The target, a DUF4404 family protein from Pseudomonadota, had the sequence: MLQPAEIQQRFSQIQQTVNQAEEVTRNDQGAPSDIRDCIQKIAHEMPEAQRVMQSNDQSNIIECIDRLEEMGDEVKRMCRTSQPSPQVASVVTRVHDVLSELKHQLH

The starting binder, a nanobody (VHH), had the sequence: QVQLVESGGGLVQAGGSLRLSCAASGSVSSTSSMGWYRQAPGKQRELVAAISSSGGTLYADSVKGRFTISRDNAKNTVYLQMNSLKPGDTAVYYCNLWQWSGGRFGDYWGQGTQVTVSS

The site lay mostly on helices, where the target's acidic D37, E45, E48, E70 and E74 mingled with K41, H44, R67 and M71. The nanobody met it with both its CDR loops and its framework. Residues are numbered sequentially along each chain, not by an antibody convention. Every structure described here was computed, and every gain, loss or absence of change in binding was an estimate rather than a measurement.

The first mutant carried S54→Q in CDR2, where the serine grazed the target's E48 and R51. Predicted binding was essentially unchanged. The glutamine rested against E48, but this fuller contact apparently added little, and the starting design remained the running best.

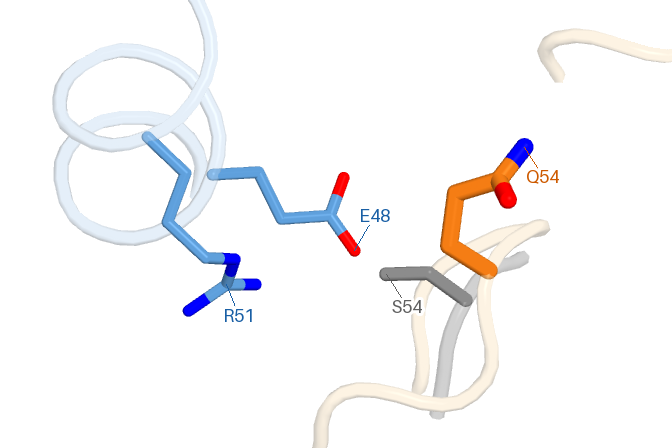
S54→Q beside target E48 and R51, with the old side chain in gray, the new one in orange and target residues in blue. These views use one predicted model apiece and draw its polar contacts as dashes; only those that persist from model to model count as bonds in the text.

Next came A50→K + I51→L + S54→K + W98→D. In CDR2, A50 lay against the target's H44, I51 brushed it, and S54 skimmed E48 and R51. In CDR3, W98 packed against target K41 and H44 and hydrogen-bonded to E45. The combination was predicted to weaken binding greatly, and the mutant could not be placed reliably on the target. Trading a large ring for a carboxylate beside E45 was a plausible cause, although no substitution was tested alone.

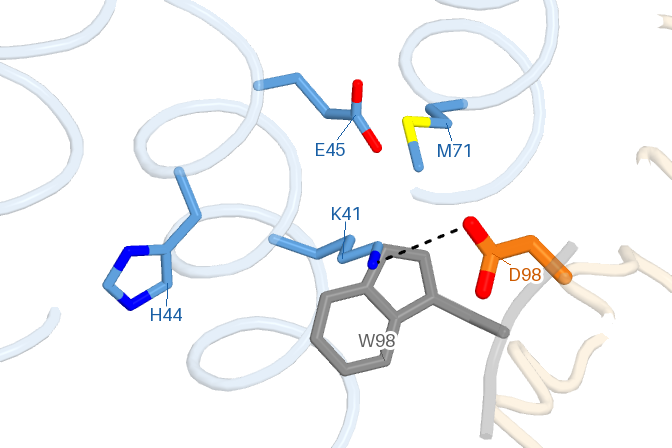
W98→D with target K41, H44, E45 and M71.

N96→D altered a CDR3 asparagine that hydrogen-bonded to the target's K41. The computed effect was neutral, and the substitution was not kept. Aspartate formed a salt bridge with the same lysine, perhaps gaining little because the binder's D107 already paired with that charge.

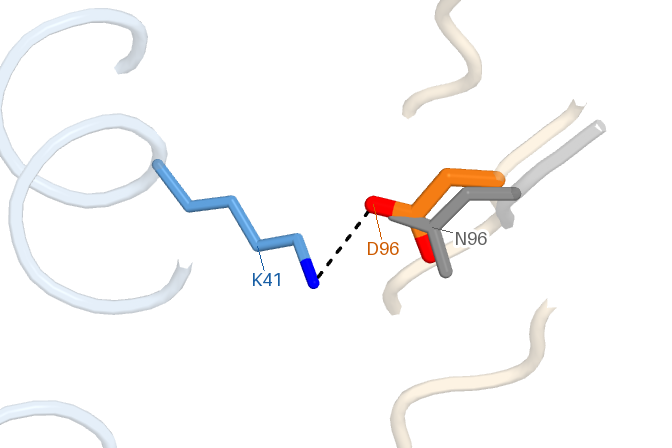
N96→D beside target K41.

In CDR1, T31→S removed a methyl group from a residue at the fringe of the target's R67. This made no appreciable difference to predicted binding, so threonine stayed. Serine touched R67 just as faintly, suggesting that the methyl group had contributed little.

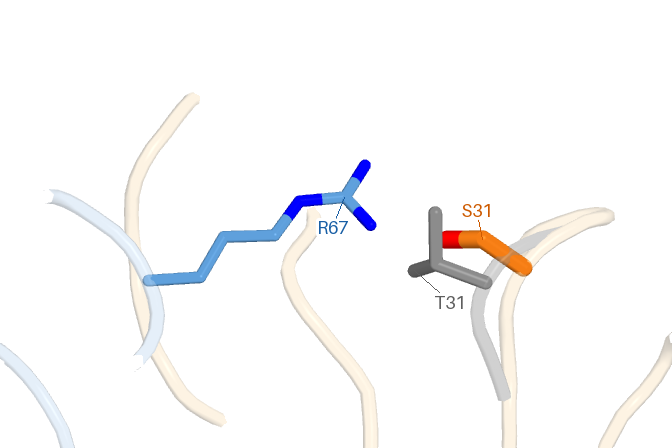
T31→S beside target R67.

D107→V replaced the CDR3 aspartate that formed a salt bridge with the target's K41. It was predicted to weaken binding, and no dependable model of the complex emerged. Valine cannot pair with a lysine's charge, so loss of the bridge was the likely cost.

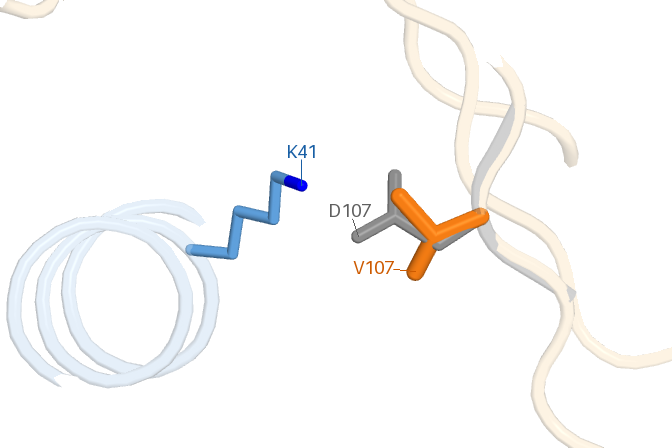
D107→V, overlaid on the earlier design's pose, with target K41.

G56→P changed a CDR2 glycine in marginal contact with the target's H44. Predicted binding held steady, and glycine was retained. Proline was equally peripheral, and the loop seemed to tolerate a stiffer backbone without profiting from it.

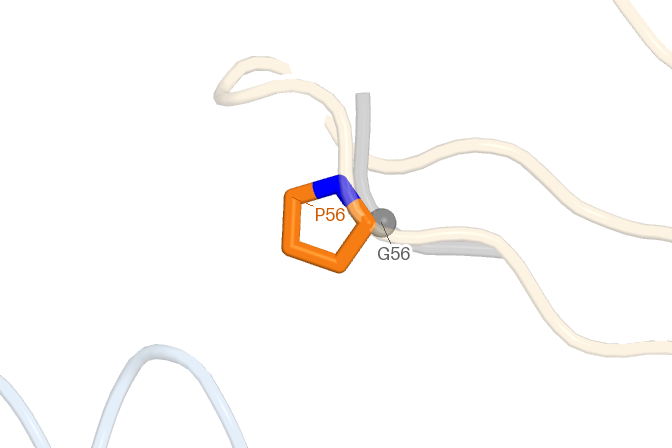
G56→P, with no target residue close enough to be drawn.

T31→L put a longer, nonpolar side chain where threonine had scarcely reached the target's R67. This substitution was predicted to strengthen binding, and the mutant became the running best. Leucine packed against R67, probably because it could span a gap that threonine and serine could not. Although arginine ends in a charge, its hydrocarbon stem offers a surface for nonpolar contact.

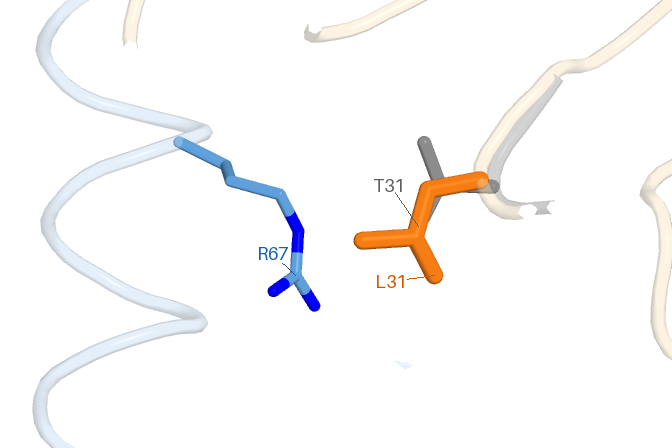
T31→L beside target R67.

With L31 in place, S54→L replaced the serine that lightly touched the target's E48. A large loss of binding was predicted, with no convincing bound arrangement. A nonpolar group may have been poorly accommodated near the carboxylate in this version of CDR2, but the serine's slight contact did not explain so large an effect.

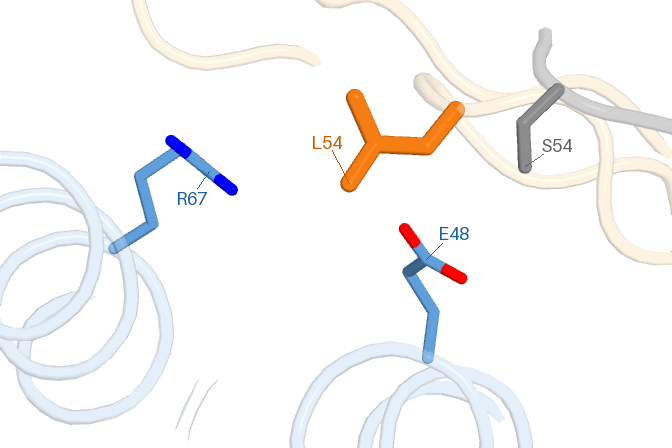
S54→L with target E48 and R67.

The following mutant combined L31→E + G56→N + L58→F + W100→F. L31 had rested on the target's R67, while G56 grazed H44 and L58 lay against it. W100 had packed against target E45, R67 and M71 and hydrogen-bonded to the backbone of R67. Together the substitutions were predicted to weaken binding severely, leaving the binder's position uncertain. Loss of the leucine contact or of the tryptophan's hydrogen-bond donor could have contributed, but their effects could not be separated.

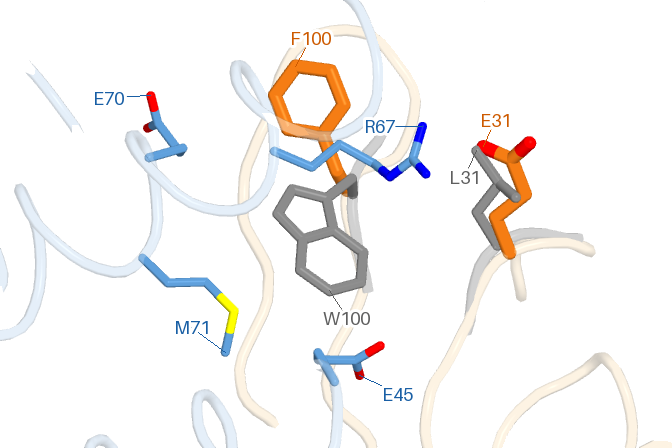
W100→F and L31→E, overlaid on the earlier design's pose, with target E45, R67, E70 and M71.

Another mutant combined S52→I + G56→S + L58→S + W100→R. The three CDR2 residues had all bordered the target's H44, only L58 closely, and W100 had lain across target E45, R67 and M71. This set was predicted to strengthen binding greatly, and all four substitutions joined L31 in the running best.

I52 now packed against target E45 and E48, S56 hydrogen-bonded to E48, and S58 hydrogen-bonded to H44. R100 formed salt bridges with target D66 and E70 while still resting on R67. In the framework, Y37 gained hydrogen bonds to target K41 and the D37 backbone, and Q44 gained one to the R26 backbone. Meanwhile, the binder's L31, R45 and A50 lost their respective contacts with R67, D34 and H44. A better match to the acidic surface probably outweighed these losses, though no single substitution could be credited.

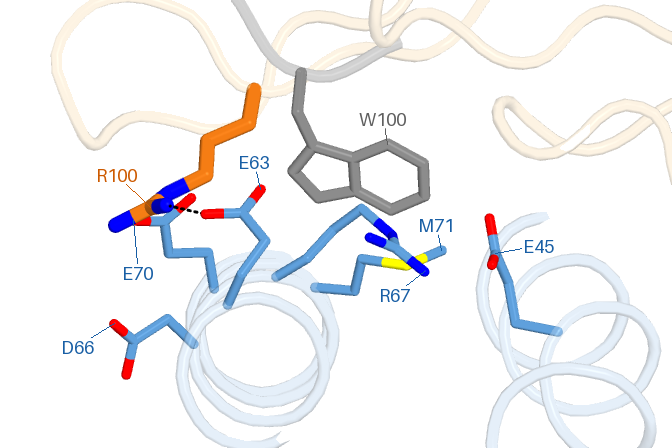
W100→R with target E45, E63, D66, R67, E70 and M71.

R104→K changed a CDR3 arginine that sat near the like charge of the target's R77. Binding was predicted to stay about the same, and arginine was kept. Lysine made no persistent contact with the target, so any repulsion it relieved was presumably minor.

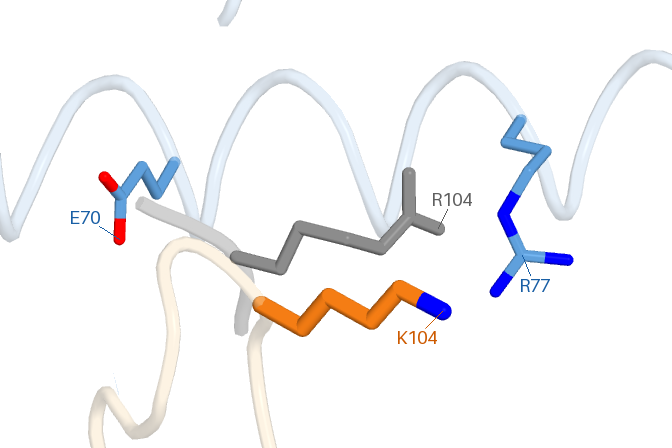
R104→K with target E70 and R77.

N96→E returned to the asparagine hydrogen-bonded to the target's K41. Predicted binding fell sharply, and the complex could not be modelled with confidence. Since aspartate had been tolerated, albeit in an earlier background, glutamate's extra length was a likelier problem than its charge.

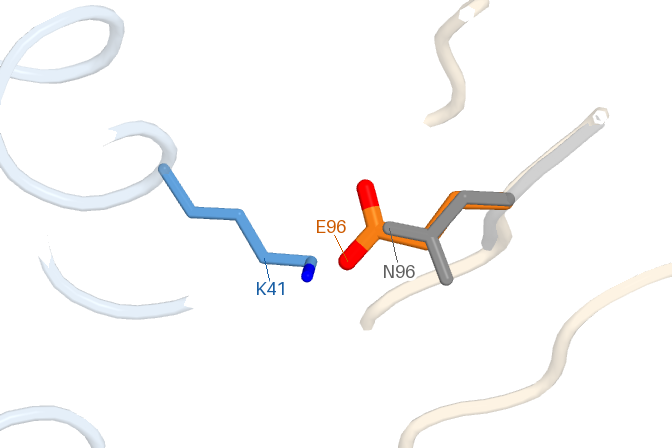
N96→E, overlaid on the earlier design's pose, with target K41.

S54→L was then made in the remodelled CDR2, where the serine both hydrogen-bonded to and lay against the target's E48. Here it was predicted to strengthen binding greatly, and it entered the running best. Leucine packed against E48 and hydrogen-bonded to it through the binder's backbone. Further hydrogen bonds to E48 appeared from S53 and from the backbones of G55 and S56. The intervening substitutions had probably positioned the loop so that leucine favored its closing around the carboxylate, which would explain why one substitution gave opposite results in two backgrounds.

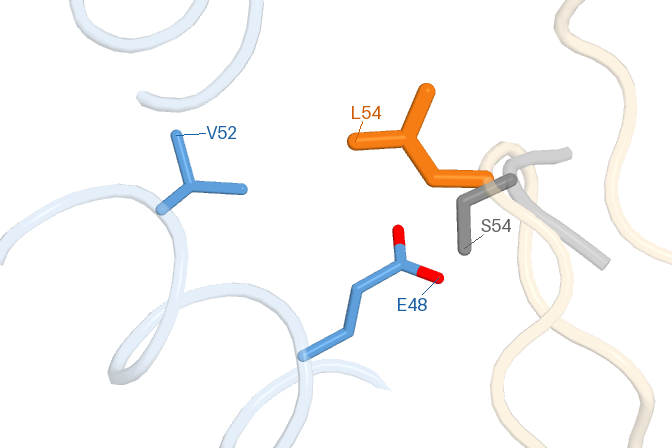
S54→L with target E48 and V52.

W98→E replaced the tryptophan that now lay against the target's K41 and M71 and hydrogen-bonded to E45. Much weaker binding was predicted, with no reliable placement of the binder. Glutamate probably both surrendered the ring's packing and repelled E45, in line with the earlier mutant containing W98→D.

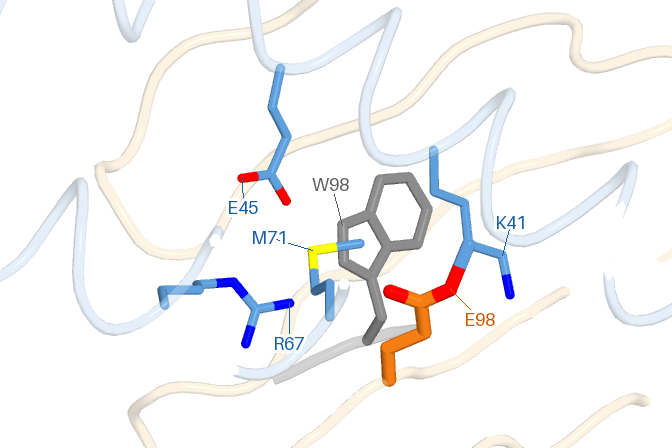
W98→E with target K41, E45, R67 and M71.

F105→W enlarged a CDR3 ring nestled among the target's C38, K41, M71 and E74. The change was predicted to weaken binding. Tryptophan kept M71 and E74 but met R67 and E70 in place of C38 and K41. Hydrogen bonds were also lost from the binder's S33 to target E45, and from S53 and L54 to target E48. The bulkier ring seemed to shift the binder enough to disturb the other loops.

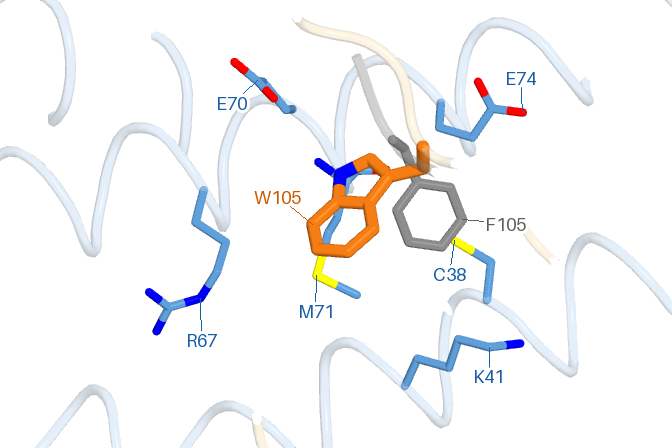
F105→W with target C38, K41, R67, E70, M71 and E74.

W98→Y put a different aromatic residue at the position touching the target's K41, E45 and M71. It was predicted to weaken binding greatly, and no trustworthy bound structure resulted. Aromatic character alone appeared insufficient, and the fit probably depended on the indole's breadth and the placement of its hydrogen-bond donor.

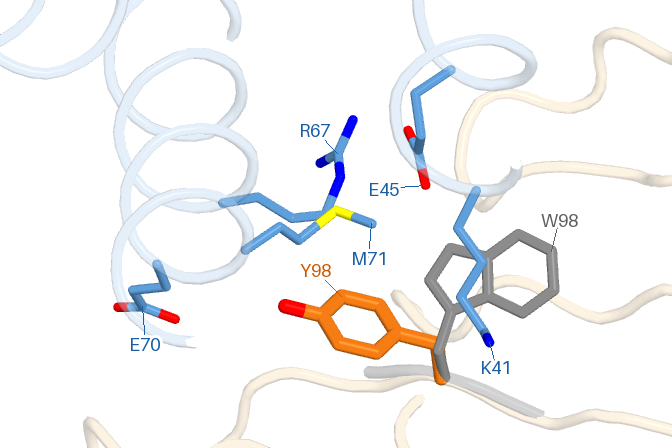
W98→Y, overlaid on the earlier design's pose, with target K41, E45, R67, E70 and M71.

G103→R added a positive charge at a CDR3 position that skimmed the target's E70. Predicted binding hardly moved, and glycine stayed. The arginine remained on the margin of E70, while the binder's R100 lost a salt bridge it had by then formed with target E63. Merely placing a charge near an acidic patch seemed to offer no net benefit.

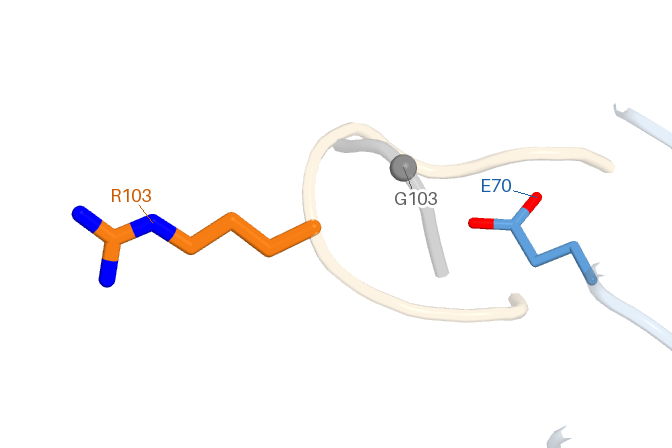
G103→R beside target E70.

I52→K + L54→I + S58→R + R100→Y altered two loops. I52 had packed against the target's H44, E45 and E48, L54 had engaged E48, and S58 had rested on H44. R100 had formed salt bridges with target E63 and E70 and lain along D66 and R67. The predicted result was a steep loss of binding.

K52 paired with target E45, and R58 paired with E22 but approached the like-charged R26. I54 lacked the backbone hydrogen bond to target E48, and Y100 touched R67 and E70 without salt bridges. The binder's Q44 and R45 gained hydrogen bonds, whereas its S33 and Y37 lost them. The new pairings apparently failed to repay the losses, though the cost could not be divided among the substitutions.

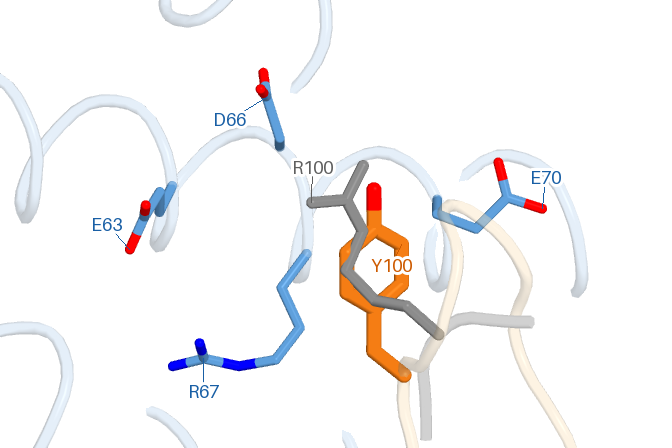
R100→Y with target E63, D66, R67 and E70.

I52→K was also made alone, replacing the isoleucine that lay across the target's H44, E45 and E48. It was predicted to weaken binding greatly. Lysine formed salt bridges with both glutamates but came near target R67, and the binder's S53 and L54 lost their hold on E48. It probably competed with its own loop for that carboxylate while adding repulsion from the arginine.

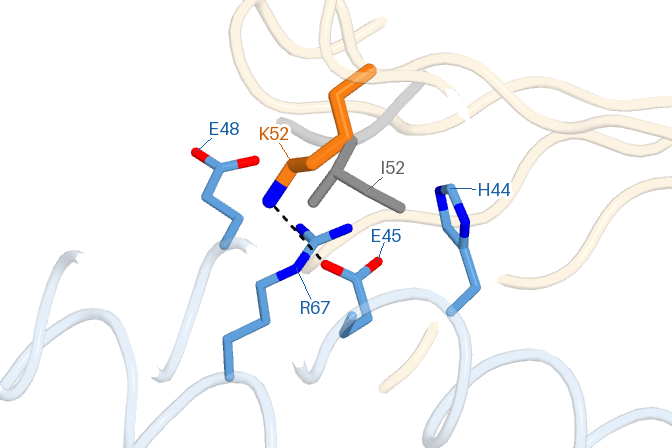
I52→K with target H44, E45, E48 and R67.

The best design overall carried T31→L + S52→I + S54→L + G56→S + L58→S + W100→R. Its interface was modelled with confidence, and it was predicted to bind far more strongly than the starting nanobody.

Its sequence was: QVQLVESGGGLVQAGGSLRLSCAASGSVSSLSSMGWYRQAPGKQRELVAAIISLGSTSYADSVKGRFTISRDNAKNTVYLQMNSLKPGDTAVYYCNLWQRSGGRFGDYWGQGTQVTVSS

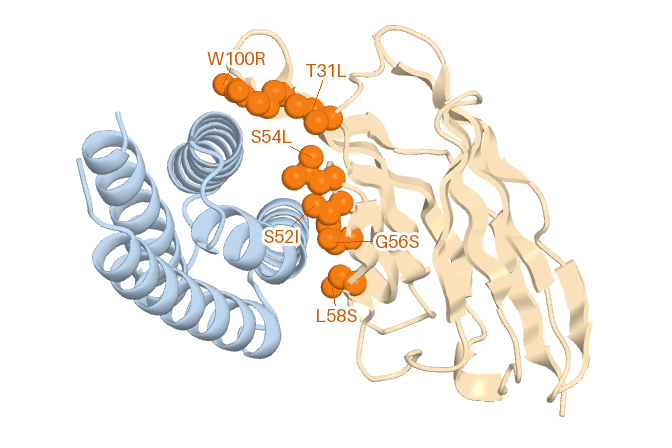
The final complex, with the target in pale blue, the binder in pale orange and side chains that differ from the start as orange spheres.

Against this target, the predictions favored a binder that surrounded K41 with hydrogen bonds from Y37 and a short polar residue at 96, a salt bridge from D107, and the rings of W98 and F105, which also covered target M71. Nearby, framework residues Q44, R45 and L47 held the target's R36, D37 and Q40, and the binder's S33 joined W98 in hydrogen-bonding to E45. Around the target's E48, the preferred CDR2 combined nonpolar packing from I52 and L54 with hydrogen bonds from serines and backbone, while S58 rested on H44. Leucine at 54 helped only after the set of substitutions that reshaped that loop. The best design also offered arginine at 100 to the target's E63 and E70, and leucine at 31, which ended up against E63.

The predictions disfavored replacing W98, removing the charge at 107, lengthening 96 to glutamate, enlarging the ring at 105 and putting lysine at 52. Even on this highly charged surface, a new salt bridge was not enough to strengthen predicted binding, and a charged side chain appeared useful only where it fitted with the surrounding packing and hydrogen bonds.